# Designing an antibody against a DUF4911 domain protein, one variant at a time

The target is a DUF4911 domain-containing protein from Candidatus Avacidaminococcus intestinavium.

Target sequence: MINSSGIVYAKVQKAEIADVTRIMEGYEHLALVSTINASDGIIKLLGTPDTVADVLLILNNLPFAVEILENFREGE

Starting binder, an antibody Fv with each chain (VH and VL) numbered straight through from its first residue: VH: EVQLVESGGGLVQPKGSLKLSCAASGFTFKFAFMNWVRQAPGKGLEWVARISIEVLNYVTYYADSVKDRFTISRDDSQSMLYLQMNNLKTEDTAMYYCVRNGNDYWGQGTSVTVSS VL: DIQMTQSPASLSASVGETVTITCRASGNINNNLAWFQQKQGKSPQLLVYNANKLADGVPSRFSGSGSGTQYSLKINSLQPEDFGSYYCQHRSSSSITFGGGTKLEIK

Folding the sequences together gives this model.
């Protein structure tokens, strides 16, 4: 159900947040990146049902570690 | 299904040249960093080269052992990865694998033998 | 550059035993470590990524652990199909580094 919204949450090293943002925003219409928790490296990628597969492909193919947070919930 | 199919290997003499190809399918090729990895007979795995994606200006990286002799390139419109190998040495003899970064998909390999 | 030291280089074990293979990194790699299995004559296949995440389709008898500079692959209840070579791998923004490999032979 989370992927039907196109929303992906991920954890990266704090120093890599800017790299994820630049890469994702270099591809227009894939996803908007926002930082949920900068010190823990938690980011939200707001895609669509049509773009989420490519968002996940990019995240899983980066040259640094990215952890997809499949059960993450904001504001709990 | 994701497929990576290498081709272009063969027997070549020292100081010769060879170009390897890898045909990719089943995923959006232009979004993936791509690598070549090799394995000499009876030896371990050795990373050879990586090429990034368009938004990062296709920056390339090479192992010291192949720098200035090998060139990695890609054609995103045809979903193809290449490795141009020049000034080949006997120590370049190996199975060469096309590898999607993230390491979850490897091709079957193409064999290169550099021998007099 | 990060160097990966994998041990042991070779290992003999019987079916049903539990074995552990280790990798030590020359610096903190923040769980950016994968384990691969390579059966003779075949391409390597991913077993574990991000140090402790099991790849799809990999039997639960495999597990990865560790943090910082020291990582392990554990195989519980060894099966005949598990023999082959095992490699750890770290990737950075500029390179990929493999451990030297462990050849697992079934006694």
């Amino acid at each position: 159900m989370i992927n039907s919204s196109g929303i992906v949450y991920a954890k990266v090293q704090k120093a890599e947040i800017a790299d994820v943002t630049r890469i994702m925003e270099g591809y227009e219409h894939l996803a908007l990146v926002s930082t949920i928790n900068a010190s823990d490296g938690i980011i939200k990628l707001l895609g669509t049902p049509d773009t989420v597969a490519d968002v996940l492909l990019i995240l899983n193919n980066l040259p640094f570690a990215v952890e997809i947070l499949e059960n993450f919930r904001e504001g709990e | 299904e994701v497929q990576l199919v290498e081709s272009g290997g063969g027997l070549v003499q020292p100081k010769g040249s060879l170009k390897l190809s890898c045909a990719a399918s089943g995923f959006t090729f232009k979004f993936a960093f791509m690598n070549w990895v090799r394995q000499a007979p009876g030896k371990g795995l050795e990373w050879v080269a990586r090429i990034s994606i368009e938004v990062l200006n296709y920056v390339t990286y090479y192992a010291d052992s192949v720098k200035d002799r090998f060139t990695i390139s890609r054609d995103d419109s045809q979903s193809m990865l290449y490795l141009q190998m020049n000034n080949l040495k006997t120590e370049d003899t190996a199975m060469y694998y096309c590898v999607r970064n993230g390491n979850d998909y490897w091709g079957q390999g193409t064999s290169v033998t550099v021998s007099s | 550059d990060i160097q990966m030291t994998q041990s042991p280089a070779s290992l003999s074990a019987s079916v049903g035993e539990t074995v552990t293979i280790t990798c030590r990194a020359s610096g903190n790699i923040n769980n950016n470590l994968a384990w691969f299995q390579q059966k003779q004559g075949k391409s390597p296949q991913l077993l574990v990524y991000n140090a402790n995440k099991l790849a799809d389709g990999v039997p639960s008898r495999f597990s990865g652990s560790g943090s910082g500079t020291q990582y392990s692959l554990k195989i519980n209840s060894l099966q005949p199909e598990d023999f082959g070579s095992y490699y750890c791998q770290h990737r950075s923004s500029s390179s990929i580094t493999f451990g030297g490999g462990t050849k697992l032979e079934i006694k």

Everything below, structures and binding verdicts alike, comes from computational prediction; nothing has been measured in a lab.

## 1. VH F33Q/V55L

This variant makes two swaps in the heavy chain. F33, in CDR-H1, rests against P63 of the target. V55, in CDR-H2, sits against the target's I23, G26 and Y27.

Our model estimates that F33Q/V55L diminishes binding, so the working design stays as it was. Q33 now hydrogen-bonds with the target's N61 through both its side chain and its backbone, while L55 keeps I23 and Y27 but loses G26. One plausible reason is that polar glutamine gives up the nonpolar cover phenylalanine provided over P63, though the two swaps can't be separated here.

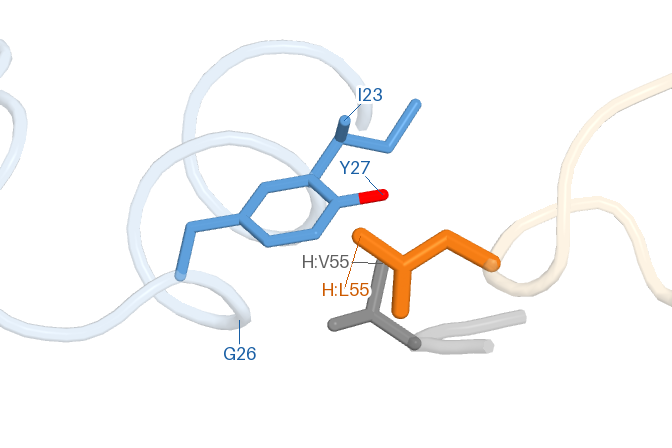
VH V55L, with the old side chain in gray, the new one in orange and target residues I23, G26 and Y27 in blue. Only one of the repeated predictions is pictured each time, with dashes for its possible hydrogen bonds; the discussion ignores those that don't recur across predictions.

## 2. VH E54K

A single swap in CDR-H2 turns a negative charge into a positive one. E54 sits at the edge of the interface, only grazing the target's Y27.

Applied to this binder, E54K is predicted to be neutral for binding the target, and it isn't carried forward. K54 grazes Y27 just as lightly. With so little contact before or after, the charge at this position probably has little to act on.

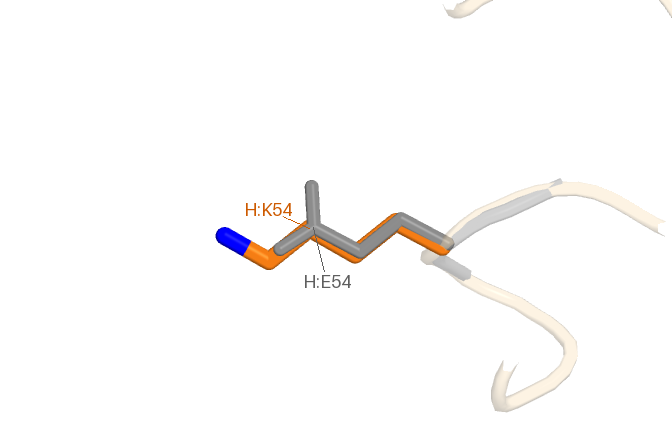
VH E54K, where no target residue is close enough to be drawn.

## 3. VH I53L/D104R

I53, in CDR-H2, lies against the target's Y27. D104, in CDR-H3, has no lasting contact with the target. The first swap trades one nonpolar side chain for another of the same size; the second reverses a charge.

Change: I53L/D104R. Effect on the binder's predicted hold on the target: tighter. Both swaps join the working design. L53 still lies against Y27, and R104 still finds no lasting partner, so the contacts don't explain the gain or say which swap is responsible.

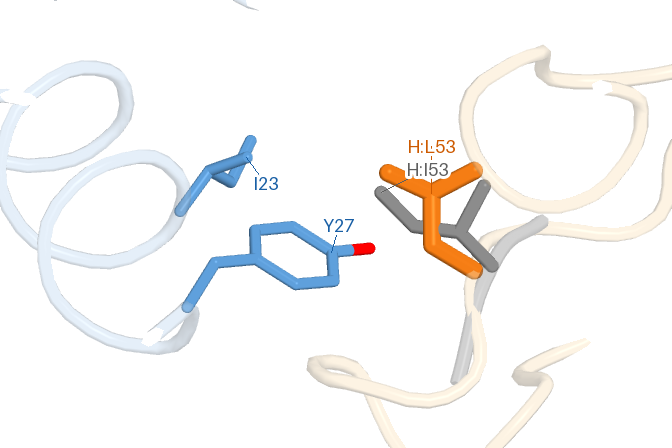
VH I53L beside target residues I23 and Y27.

## 4. VH F31N/F33L/R100K/N101S

Four swaps land together in CDR-H1 and CDR-H3. F31 nestles among the target's Y27, L30, D54, L57 and I58, and F33 covers L62 and P63. R100 contacts and hydrogen-bonds N61, while the side chain of N101 hydrogen-bonds the target's backbone at N61 and L62.

If F31N/F33L/R100K/N101S is introduced, the predicted verdict for binding will be severe impairment. The working design stands. The model can't place this variant reliably on the target, so there are no new contacts to read. Asparagine is a polar replacement in the mostly nonpolar pocket around F31, which may contribute, but four simultaneous swaps leave the blame shared.

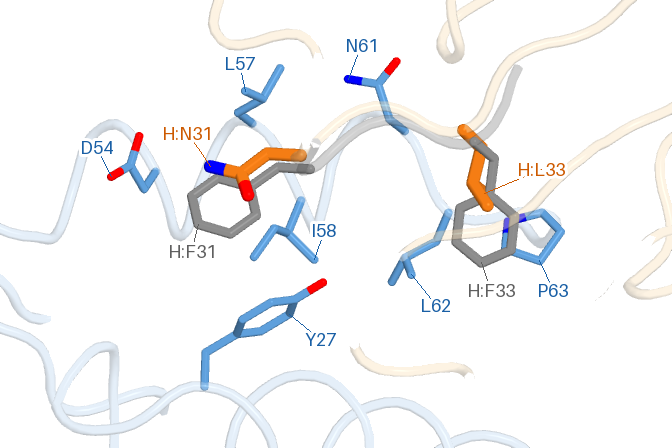
VH F31N and F33L, laid onto the earlier design's pose, near target residues Y27, D54, L57, I58, N61, L62 and P63.

## 5. VL R91Q

This variant moves to the light chain. R91, in CDR-L3, uses its side chain to hydrogen-bond the backbone of the target's L62. Glutamine is shorter and uncharged but still polar.

The predicted affinity conferred by VL R91Q exceeds that of the working design, and the swap is carried forward. Q91 gives up the hydrogen bond and settles against the target's P63 instead. An uncharged side chain may simply be a better neighbor for nonpolar proline than a charged one. Because this swap stands alone, the predicted gain belongs to it.

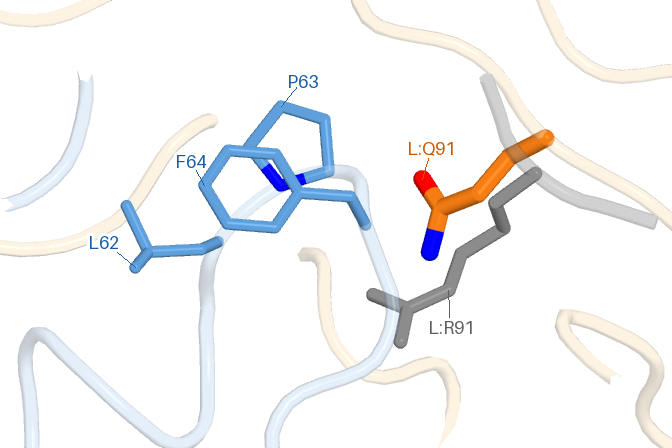
VL R91Q near target residues L62, P63 and F64.

## 6. VH L53I/R104S

Here position 53 returns to its original isoleucine, while position 104 takes a small, uncharged serine. In the working design, L53 touches the target's I23 and Y27 only lightly, and R104 has no lasting contact.

VH L53I/R104S: no change in predicted binding. Neither swap is kept. I53 sits more firmly against Y27, and S104 contacts nothing steadily. Elsewhere, VH N103 gains contact with the target's N60, while VH F31 loses L57 and VH N101 loses its bond to L62. These gains and losses may roughly cancel.

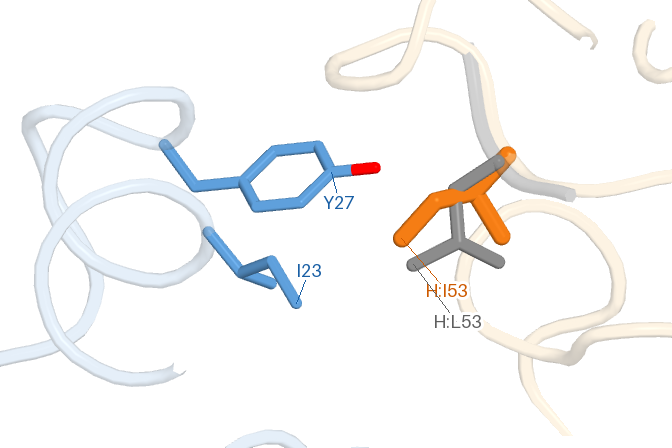
VH L53I beside target residues I23 and Y27.

## 7. VH N101A/N103G

Both swaps trim side chains in CDR-H3. N101 lies against the target's N61, and its side chain hydrogen-bonds the backbone of N61 and L62. N103 makes no steady contact.

Our model estimates that N101A/N103G diminishes binding, so the working design is unchanged. A101 still touches N61, but the side-chain hydrogen bonds are gone, since alanine has no polar group with which to make them. That loss is a reasonable suspect, although the variant doesn't test N101A by itself.

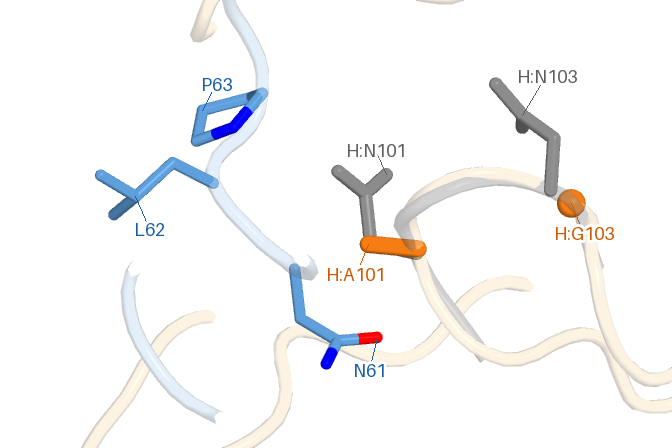
VH N101A and N103G near target residues N61, L62 and P63.

## 8. VH L53I/VL Q91H

One swap falls in each chain. VH L53 lightly touches the target's I23 and Y27; VL Q91 rests against P63.

Applied to this binder, VH L53I/VL Q91H is predicted to be strongly detrimental to binding the target, and neither swap is kept. Yet I53 sits against Y27, and H91 still rests on P63. The listed contacts don't explain so large a drop. L53I was tolerated alongside R104S, which casts some suspicion on histidine at VL 91, but no variant tests it alone.

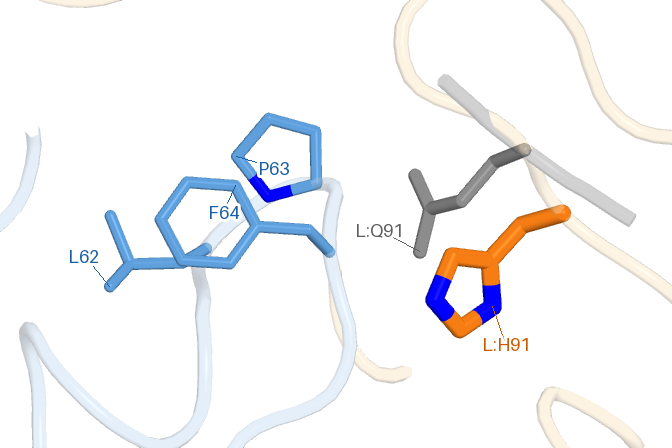
VL Q91H near target residues L62, P63 and F64.

## 9. VH F31A/L53D

F31 fills a pocket lined by the target's Y27, D54, L57 and I58, and L53 lightly touches I23 and Y27. The variant replaces the first with a much smaller side chain and the second with a negatively charged one.

Change: F31A/L53D. Effect on the binder's predicted hold on the target: far looser. The working design stays put. A31 loses all four of F31's contacts and keeps only a backbone hydrogen bond to N61, while D53 gains a hydrogen bond to Y27. Alanine is probably too small to cover the nonpolar surface F31 occupied, though L53D may also play a part.

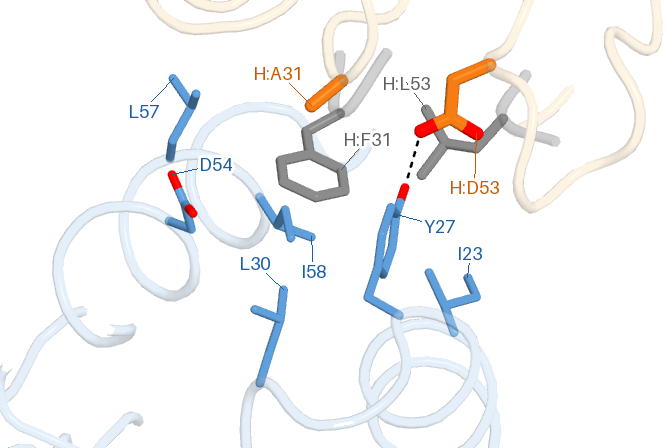
VH F31A and L53D near target residues I23, Y27, L30, D54, L57 and I58.

## 10. VH F33L/R50M/G102I and VL N50K

This variant makes three heavy-chain swaps and one in the light chain. VH F33 covers the target's P63, which VH R50 only brushes. VH G102 lies lightly near N60 and N61, and the side chain of VL N50 hydrogen-bonds the backbone of V66.

If VH F33L/R50M/G102I and VL N50K are introduced, the predicted verdict for binding will be severe impairment. None is carried forward. The model finds no dependable placement, so the new contacts are unknown. Replacing G102, which has no side chain beyond a hydrogen, with bulky isoleucine could crowd the interface, but any of the four may matter.

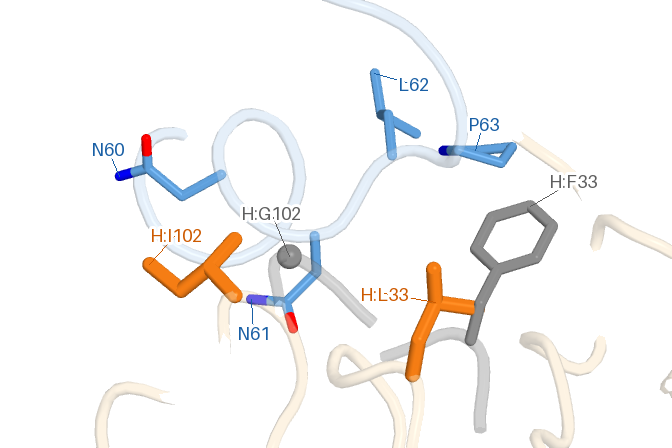
VH F33L and G102I near target residues N60, N61, L62 and P63.

## 11. VH F31I

This variant tests position 31 alone, replacing an aromatic ring with a smaller, branched nonpolar side chain. F31 touches the target's Y27, D54, L57 and I58.

The predicted affinity conferred by F31I trails that of the working design, which keeps its phenylalanine. I31 reaches the same four target residues. Elsewhere, VH V55 loses I23 and VH N101 loses its bond to L62, while VH F27, T28 and L53 gain contacts. That mixed picture doesn't clearly account for the result.

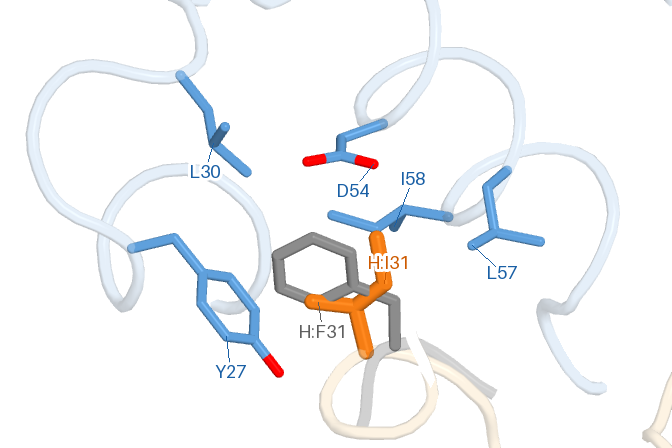
VH F31I near target residues Y27, L30, D54, L57 and I58.

## 12. VH T28F/A32R

Two small CDR-H1 residues become large ones. T28 lies lightly against the target's D54 and L57, and A32 lightly touches N61.

VH T28F/A32R: a far worse binder, by prediction. The working design holds. No trustworthy placement emerges, so the contacts can't be compared. A32R brings a charge close to a largely nonpolar patch, which may be costly, but the variant can't separate that from the effect of T28F.

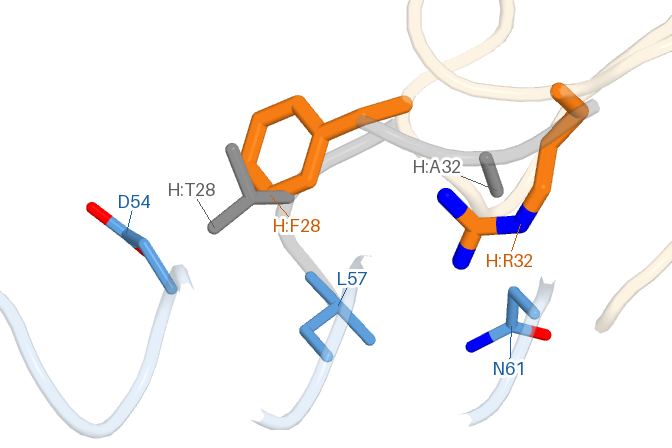
VH A32R and T28F near target residues D54, L57 and N61.

## 13. VH F31I/A32L/S52T/N103G

F31I returns, now with three companions. F31 touches the target's Y27, D54, L57 and I58, and A32 lightly touches N61. S52 and N103 have no steady contact.

Our model estimates that F31I/A32L/S52T/N103G boosts binding, and all four swaps enter the working design. I31 keeps its predecessor's four contacts, while L32 now sits against L57 and N61. VH R104 also gains a side-chain hydrogen bond to the backbone of N60. Leucine's larger nonpolar side chain may make up for what F31I cost alone, but the group's gain can't be assigned to any one swap.

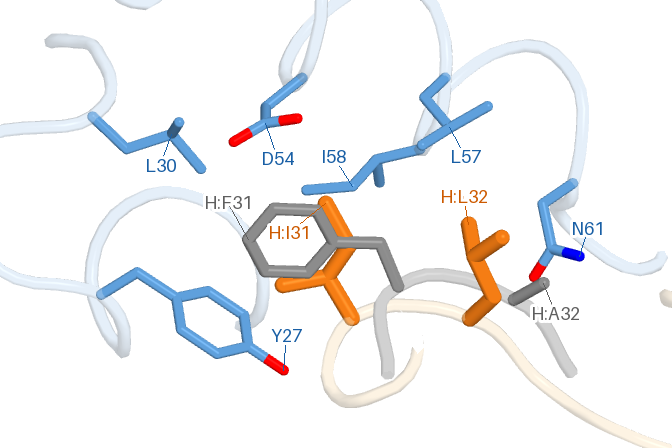
VH F31I and A32L near target residues Y27, L30, D54, L57, I58 and N61.

## 14. VH R50Y

R50, in CDR-H2, only brushes the target's P63. Tyrosine replaces its positive charge with an uncharged aromatic ring.

Applied to this binder, R50Y is predicted to be detrimental to binding the target, and R50 stays. Y50 brushes P63 just as lightly, but neighboring VH F33 loses its contact with I23. Perhaps the ring disturbs F33; the direct contacts at position 50 offer no better explanation.

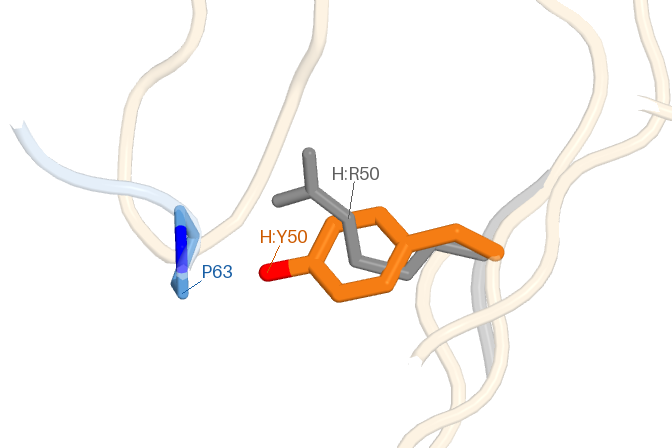
VH R50Y near target residue P63.

## 15. VH R50E/N101I

Position 50 changes again, this time reversing its charge, and N101 becomes nonpolar. R50 brushes the target's P63. N101 hydrogen-bonds N61 through its backbone and the backbone of N61 through its side chain.

Change: R50E/N101I. Effect on the binder's predicted hold on the target: far looser. The working design is retained. The whole binder shifts, and neither new residue makes steady contact. VH F33 and R104 lose contacts too. Isoleucine can't replace asparagine's side-chain hydrogen bond, a likely part of the problem, with R50E possibly adding to it.

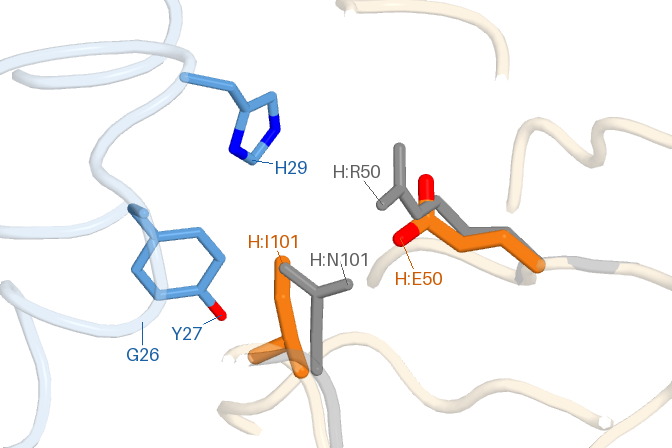
VH N101I and R50E, with the old binder laid onto the new pose, near target residues G26, Y27 and H29.

## 16. VL S93G

This swap removes a small polar side chain from CDR-L3. S93 only skims the target's P63.

If VL S93G is introduced, the predicted verdict for binding will be no change. The swap isn't carried forward. G93 skims P63 in the same way, so the serine side chain probably contributes little.

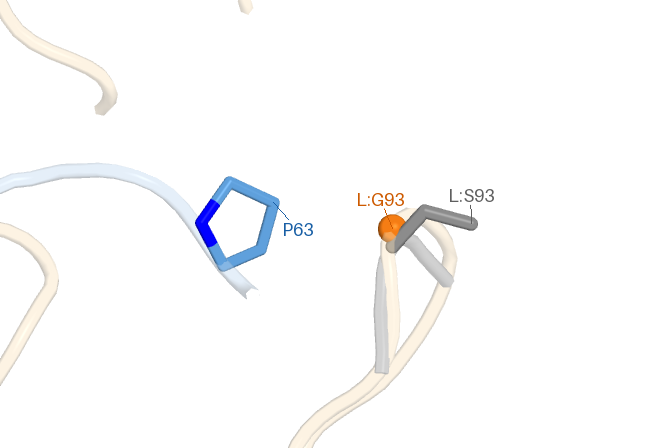
VL S93G near target residue P63.

## The best design

The best design is the one reached with variant 13. It carries VH F31I, A32L, S52T, I53L, N103G and D104R, plus VL R91Q, and is predicted to bind far better than the start.

Final sequence: VH: EVQLVESGGGLVQPKGSLKLSCAASGFTFKILFMNWVRQAPGKGLEWVARITLEVLNYVTYYADSVKDRFTISRDDSQSMLYLQMNNLKTEDTAMYYCVRNGGRYWGQGTSVTVSS VL: DIQMTQSPASLSASVGETVTITCRASGNINNNLAWFQQKQGKSPQLLVYNANKLADGVPSRFSGSGSGTQYSLKINSLQPEDFGSYYCQHQSSSSITFGGGTKLEIK

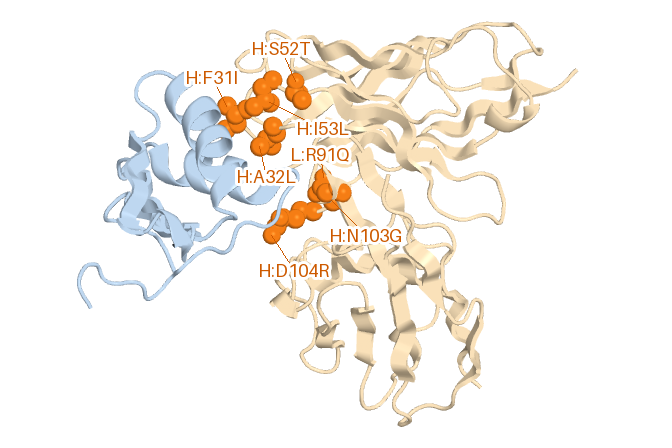
The whole final complex, with the target in pale blue, the binder in pale orange and the side chains that differ from the start as orange spheres.

## What this target wants from a binder

The predictions favor a nonpolar CDR-H1 against the target's helices. VH 31 wants a sizable nonpolar side chain reaching Y27, D54, L57 and I58: phenylalanine beats isoleucine when swapped alone, yet isoleucine works alongside A32L, S52T and N103G. Asparagine and alanine appear only in losing groups. At VH 32, leucine is favored within a winning group, while arginine is suspect. F33 is best kept, since every variant replacing it scores worse, though never in isolation.

In CDR-H3, the predictions favor asparagine at VH 101, whose side chain can hydrogen-bond the target's backbone near N61. Serine, alanine and isoleucine all arrive in losing variants, each with other swaps. R104 reaches N60 in the best design, but its own value is unproven.

In CDR-H2, VH 53 accepts leucine or isoleucine; aspartate is a risk. VH R50 is worth keeping despite its slight contact, because tyrosine alone is predicted to hurt. On the light chain, glutamine at VL 91 is the clearest single improvement, while histidine there deserves caution. VL N50, which hydrogen-bonds the backbone of V66, is also a sensible residue to leave alone.

VH E54 and VL S93 look tolerant, at least to the one swap tried at each. Above all, the predictions warn against putting polar or undersized side chains where VH 31 meets the target, and against giving up the hydrogen bonds of VH N101.